Substitutions in a minibinder against an IclR-ED domain

An aspartate lies at the start of a target strand, carrying its charge amid mostly nonpolar neighbours. It belongs to an IclR-ED domain-containing protein from Nocardioidaceae, approached here by a 66-residue minibinder. All structures and outcomes below are computed from models of the binding interface, and none is measured.

Target: MHSPVGRRLPAYSTALGRAILAEHPADVREALVPDAIDPITTHTVTERDAVLAIIDKAADLGYAAESDESCIGVRCFGVALPFARPAIDGLSVAVPMSRLDGAREDFIIETLLSVKARLSMEFAHSVR

Starting binder: MELTIKKKLSVYLDDIKISLFRGTFEDGKPFRVSRRPDKKSKRRAIKLVAERLNPDAEYRIIDDDE

Here is the predicted structure of the unmutated complex.
């Protein structure tokens, strides 16, 4: 049985948590990824510099994705939401990998990025 | 100290799970932020994703926060 059941997972080992961290300054990201990473699954990336590189890539792309790292057989996609500075909330989409192809993956990513962009515009126009 | 994510809202669309999470520290200490979103903003965000992924789906937003 994997460790925690329910709602709390380490941010640095999840697509959504990595997407949130990607919106924070590099020194904050580095402070929040530990040297010793406990695996959630046998596929969890546990090398600190590899996790930091994944977060850097998420900052460039605007989203993060991972397969098998938090749940075997599941691919997750995540974006940070623009409702706070620095970001504290995110949205994720989780899909069984058996039900996922390249076109569906592209559509999910485009949807998340489009919603993030729309909300960013609305948040800026709310004057606050 | 470790940053974790805690599920706040979820929507299930057939084989897709859409979730909204909040980043929190395990000691309960919050991020320092200039503004916090209200519940309407969070519900709107997850609704927009759900409706774009499957515009014909009947779904409900589950409030996972207690």

The binder's first strand pairs with the target's backbone at Leu9, and its second runs along target residues Ile88 to Ala94, passing that aspartate, Asp89. Its helix rests against the target helix spanning Phe107 to Glu122. Each mutant is made from, and compared with, the working design, the best so far.

1. Is L53M, in the binder's helix, a gain, a loss or neutral for binding? Prediction: neutral. Methionine covers the same target residues as leucine, Phe107, Ile108 and Thr111, so this patch seems to accept either nonpolar shape. The neighbouring binder Arg52 loses its hydrogen bond to target Ser114 at no evident cost.

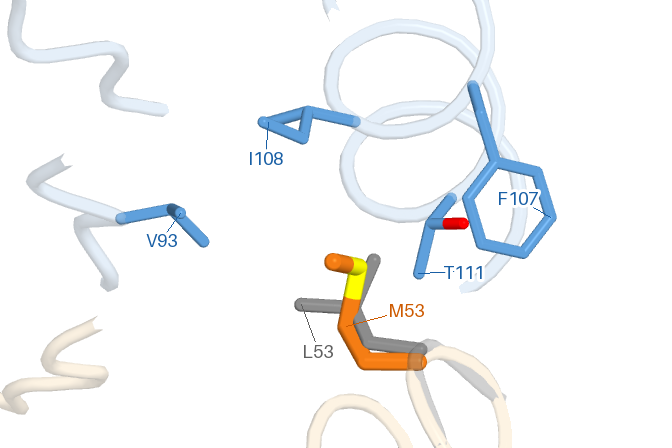
L53M beside target Phe107, Ile108 and Thr111, with the old side chain gray, the new one orange and target residues blue. In every panel, a dashed line is a polar contact in that particular model; some don't hold up in repeat predictions, and the text doesn't count them.

2. Does the F31W, R52P mutant improve binding? Prediction: no, a large regression. In a binder loop, Phe31 lies against target His24 and Ile88, whereas tryptophan finds no steady partner. In the helix, proline keeps Arg52's contact with target Thr111 but loses Val115 and Ser114, and the binder shifts position. Proline lacks the backbone NH that a helix needs, making it a plausible cause, though the two substitutions are not separated.

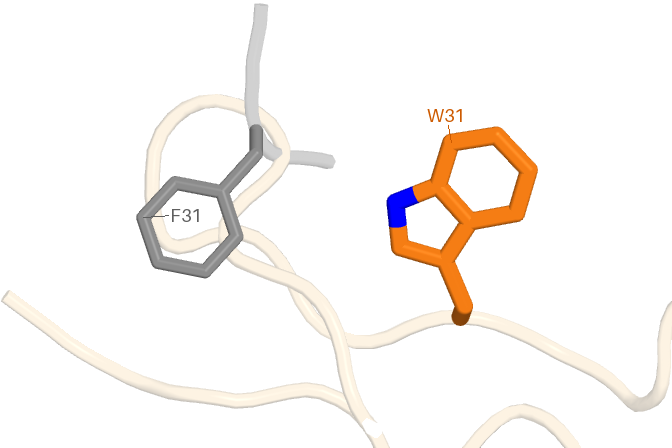
F31W, with the old binder overlaid on the new pose and no target residue near enough to draw.

3. Does K6D, in the first strand, strengthen or weaken the complex? Prediction: it does neither. Binder Lys6 rests against target Arg8 despite their like charges. Aspartate removes that repulsion, but its short side chain only grazes the arginine and forms no salt bridge.

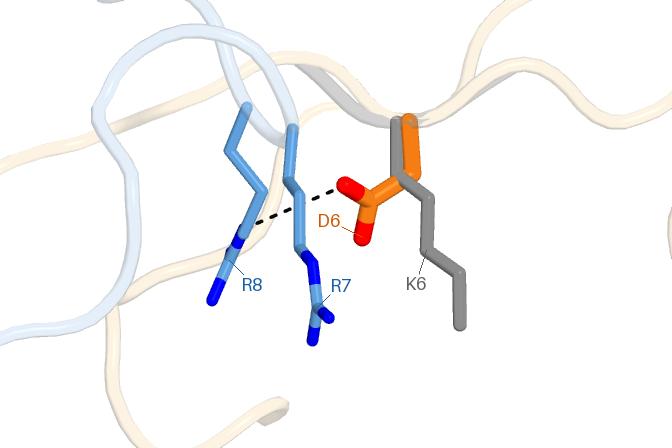
K6D near target Arg7 and Arg8.

4. What are K42M and L53W, both in the helix, likely to do to binding? Prediction: likely nothing. Binder position 42 only brushes target Phe83 with either side chain. Trp53 keeps target Phe107 and Ile108 while trading Thr111 for Arg104, which suggests room for a larger nonpolar group but little reward for it.

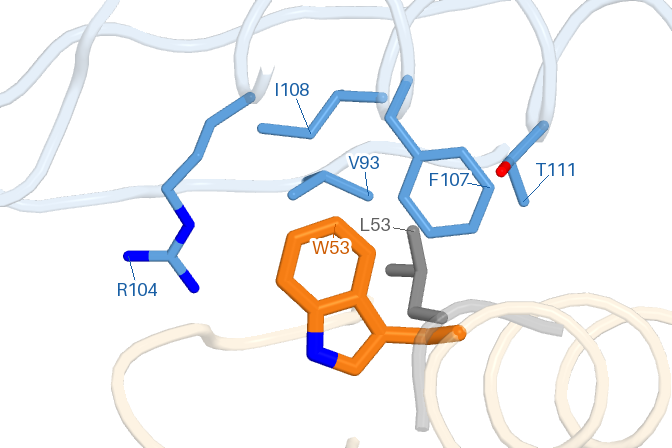
L53W among target Arg104, Phe107, Ile108 and Thr111.

5. Does L20W with F31I count as a gain, a loss or neutral? Prediction: neutral. On the second strand, tryptophan meets the same target residues as leucine: Leu81, Asp89 and Leu91. Binder Ile31 gives up the phenylalanine's contacts, and Ala45 loses target Leu81 and Phe83. Either both substitutions are tolerated or their effects offset each other.

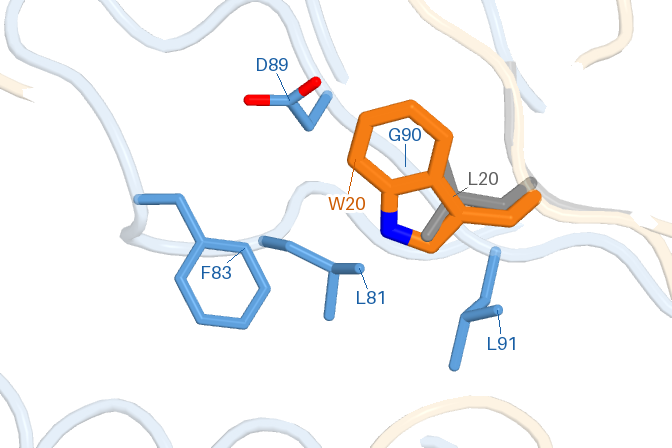
L20W with target Leu81, Phe83, Asp89 and Leu91.

6. Is R32H an improvement in binding? Prediction: no, it is neither better nor worse. This binder loop position is peripheral. Arginine skims target Pro86 and histidine skims Arg85 and Pro86, so there is apparently little interaction to lose.

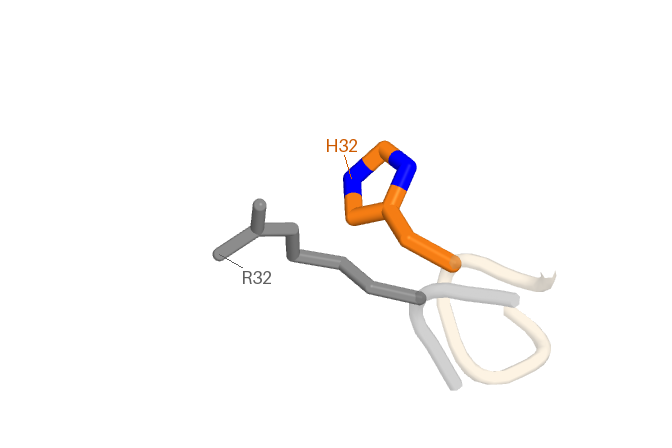
R32H, with no target residue close enough to appear.

7. Does E2K make the complex stronger or weaker? Prediction: neither. Near the binder's N-terminus, Glu2 leans on target Tyr12 and hydrogen-bonds to it, while lysine makes no lasting contact. A bond at a chain end may be worth little because water can replace it.

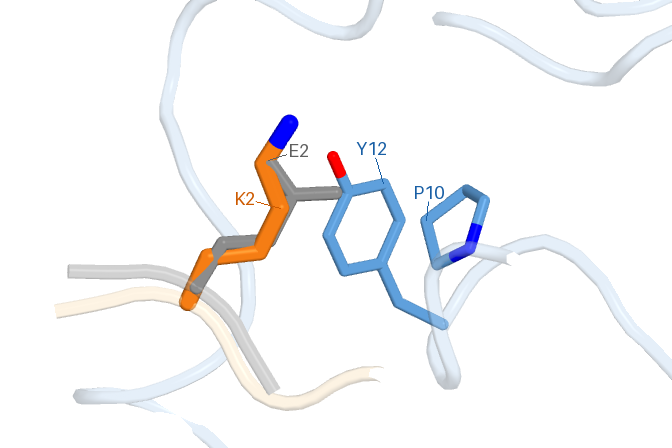
E2K near target Pro10 and Tyr12.

8. What is S19Y, in the second strand, likely to do to binding? Prediction: likely nothing. Binder residue 19 pairs with target Ser92 through the backbone, and tyrosine does so just as serine does. The added ring finds no steady contact of its own.

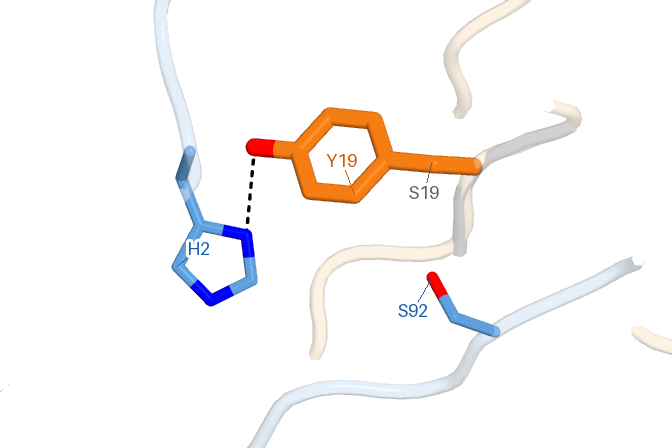
S19Y with target His2 and Ser92.

9. Should E2D be labelled a gain, a loss or neutral? Prediction: neutral. Aspartate retains the charge of binder Glu2 but is shorter, losing the hydrogen bond and only brushing target Tyr12 and Pro34. As with lysine, that bond appears dispensable.

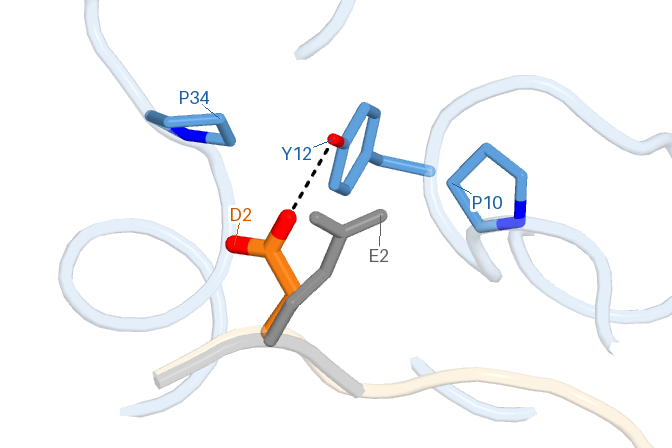
E2D near target Pro10, Tyr12 and Pro34.

10. Do the loop substitutions D15M and R35I together improve binding? Prediction: no, a regression. Binder Asp15 forms salt bridges with target Arg99 and Arg104; methionine still touches Pro96 and Arg99 but cannot pair with a charge. Binder Ile35 keeps target Phe123 and adds Val127, while losing the arginine's hydrogen bond to Ser126. The missing salt bridges are a reasonable explanation, although neither substitution is tested alone.

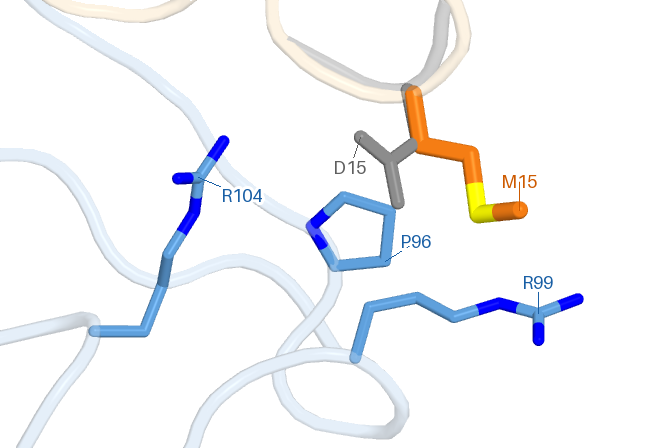
D15M beside target Pro96, Arg99 and Arg104.

11. Do K17H and F21S, both in the second strand, strengthen or weaken the complex? Prediction: they strengthen it. Binder His17 retains the backbone bond to target Ala94, and Ser21 retains both the backbone bond to Gly90 and the contact with target Leu16. Nearby, binder Ile5 exchanges packing on target Leu9 and Thr14 for Gly17, and binder Ser19 adds a hydrogen bond to Ser92. Removing a bulky ring may let the strands settle, but the contacts do not show which substitution matters. Both enter the working design.

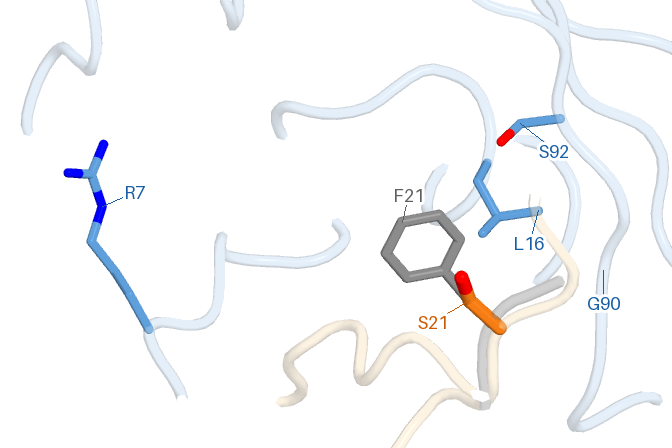
F21S with target Leu16, Gly90 and Ser92.

12. How is E2R likely to affect binding? Prediction: likely not at all. Arginine replaces binder Glu2's hydrogen bond with packing against target Pro10 and Tyr12. With acidic and basic residues faring alike, this position shows no charge preference.

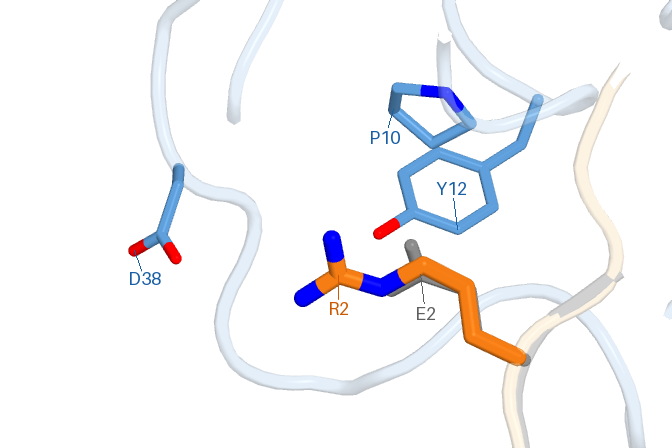
E2R near target Pro10, Tyr12 and Asp38.

13. Is R35K a gain, a loss or neutral for binding? Prediction: neutral. In the working design, binder Arg35 rests on target Phe123, close to the like-charged Arg85. Lysine only skims Phe83, Ala84 and Phe123, so looser packing and relief of repulsion may roughly cancel.

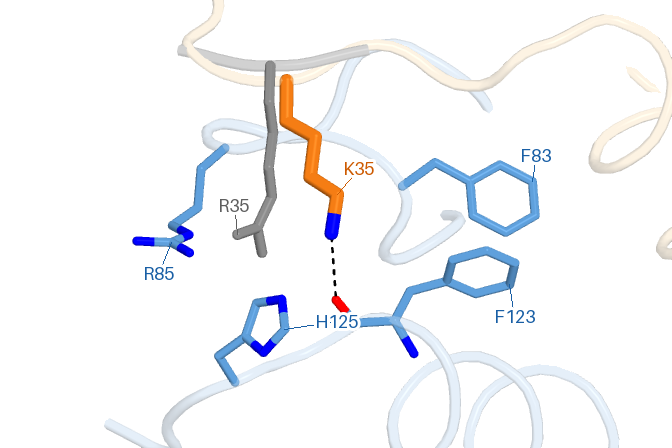
R35K with target Phe83, Arg85 and Phe123.

14. Does I16L, at the start of the second strand, improve binding? Prediction: yes, an improvement. Binder Ile16 touches target Arg104, and leucine keeps that contact while reaching Val95. The two side chains are the same size, but leucine branches farther from the backbone, which probably suits this nonpolar surface. The extra hydrogen bond from binder Ser19 disappears, so it seems inessential. I16L joins the working design.

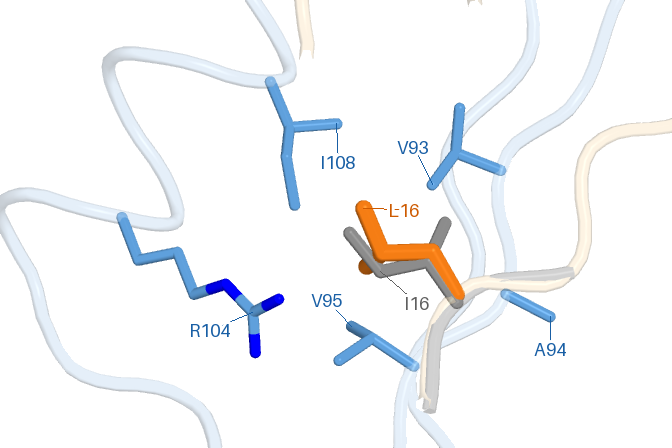
I16L among target Val93, Val95, Arg104 and Ile108.

15. Do F31V and S41T make the complex stronger or weaker? Prediction: weaker. Binder Phe31 now lies against target His24, Val28 and Leu32, none of which valine holds. In the helix, Thr41 meets target Phe83 just as serine does. Losing the ring may be the cost, but the earlier mutant carrying F31I is neutral, so any such need depends on context, and threonine could also contribute.

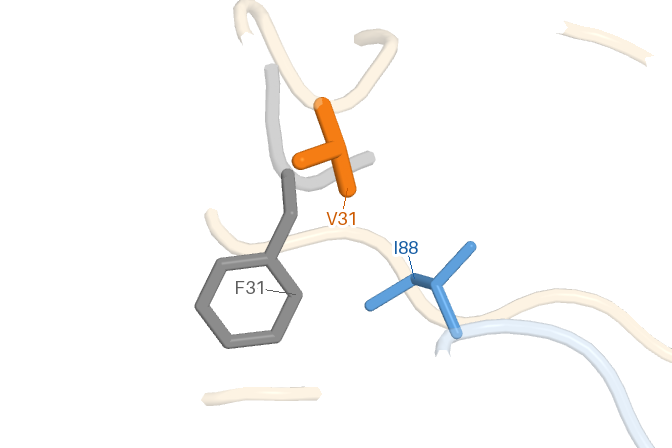
F31V near target Ile88, with the old binder overlaid on the new pose.

16. What are I5V and I18V, one in each strand, likely to do to binding? Prediction: likely diminish it. Binder Val5 keeps the backbone bond to target Leu9 and contacts with Ala11 and Leu16, but swaps Gly17 for Leu9 and Thr14. Binder Val18 settles onto target Val93, which isoleucine only grazes. Binder Phe25 and Phe31 lose target Leu32 and Val28, respectively. The shorter side chains may fill the interface less well, though the contacts give no clear cause.

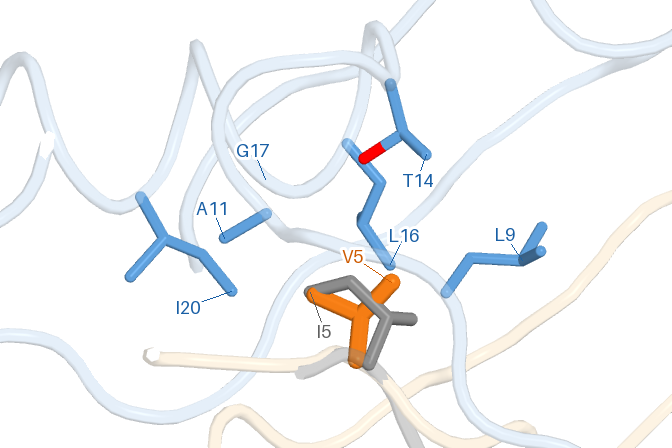
I5V among target Leu9, Ala11, Thr14, Leu16 and Gly17.

17. Does I5V with K7E, both in the first strand, count as a gain, a loss or neutral? Prediction: a loss. Binder Val5 again loses target Gly17 and picks up Leu9. Binder Glu7 hydrogen-bonds to the backbone of target Val5 and Gly6, where lysine has no steady contact, yet these additions do not rescue the mutant. I5V is common to this loss and the previous one, which implicates it without isolating it.

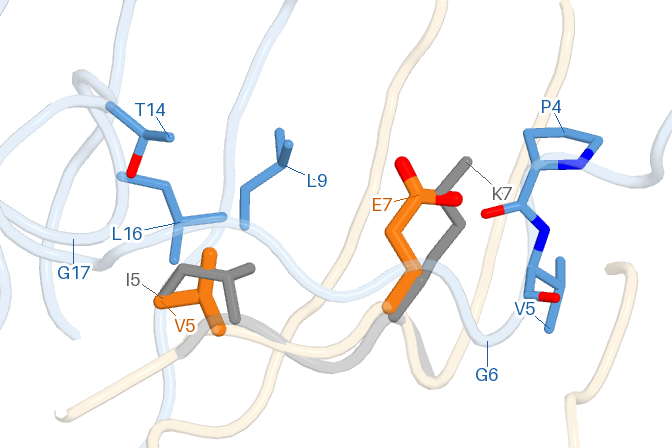
I5V and K7E with target Val5, Gly6, Leu9, Leu16 and Gly17.

18. Is A45V, in the helix, an improvement in binding? Prediction: no, a regression. Binder Ala45 fits against target Leu81 and Phe83, whereas valine leaves both and touches Leu119. On the second strand, binder Leu20 and Ser21 also lose packing contacts. Valine is branched near the backbone and less suited to helices, and it probably crowds a close fit.

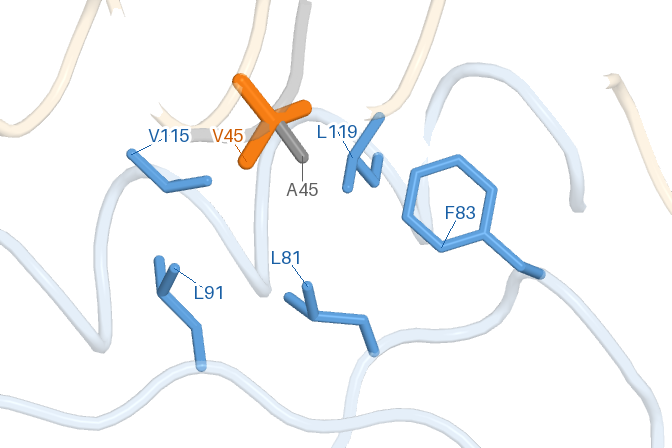
A45V among target Leu81, Phe83 and Leu119.

The best design overall carries I16L, K17H and F21S. It is predicted to bind better than the starting binder, and its interface is modelled with confidence.

Final binder: MELTIKKKLSVYLDDLHISLSRGTFEDGKPFRVSRRPDKKSKRRAIKLVAERLNPDAEYRIIDDDE

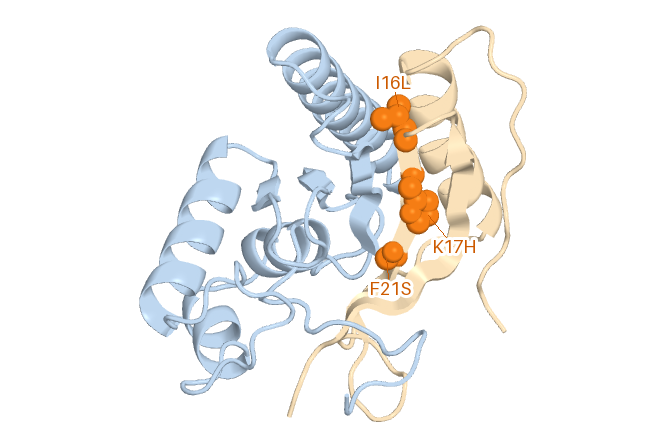
The final complex, with the target pale blue, the binder pale orange and the side chains that differ from the start as orange spheres.

Against this target, the predictions favor a binder that keeps its backbone pairing, from positions 3 and 5 to target Ala11 and Leu9, and from positions 17, 19, 21 and 23 along target Ile88 to Ala94. The clearest side-chain preferences are leucine at binder position 16, reaching target Val95, and a small alanine at 45, against target Leu81 and Phe83. Histidine at 17 and serine at 21 are favored as a pair.

On less direct evidence, the predictions favor isoleucine at binder position 5, an acid at 15 facing target Arg99 and Arg104, and phenylalanine at 31. Binder positions 20 and 53 accept the larger nonpolar residues tried, while 2, 6 and 32 show little preference. The salt bridges from binder Arg22 to target Asp89 and from binder Arg44 to target Glu122 remain in the final model, but their worth is untested. The changes to avoid are valine at 45 and, more tentatively, shortening Ile5 or Phe31 to valine, removing the charge of Asp15, or putting proline in the binder's helix.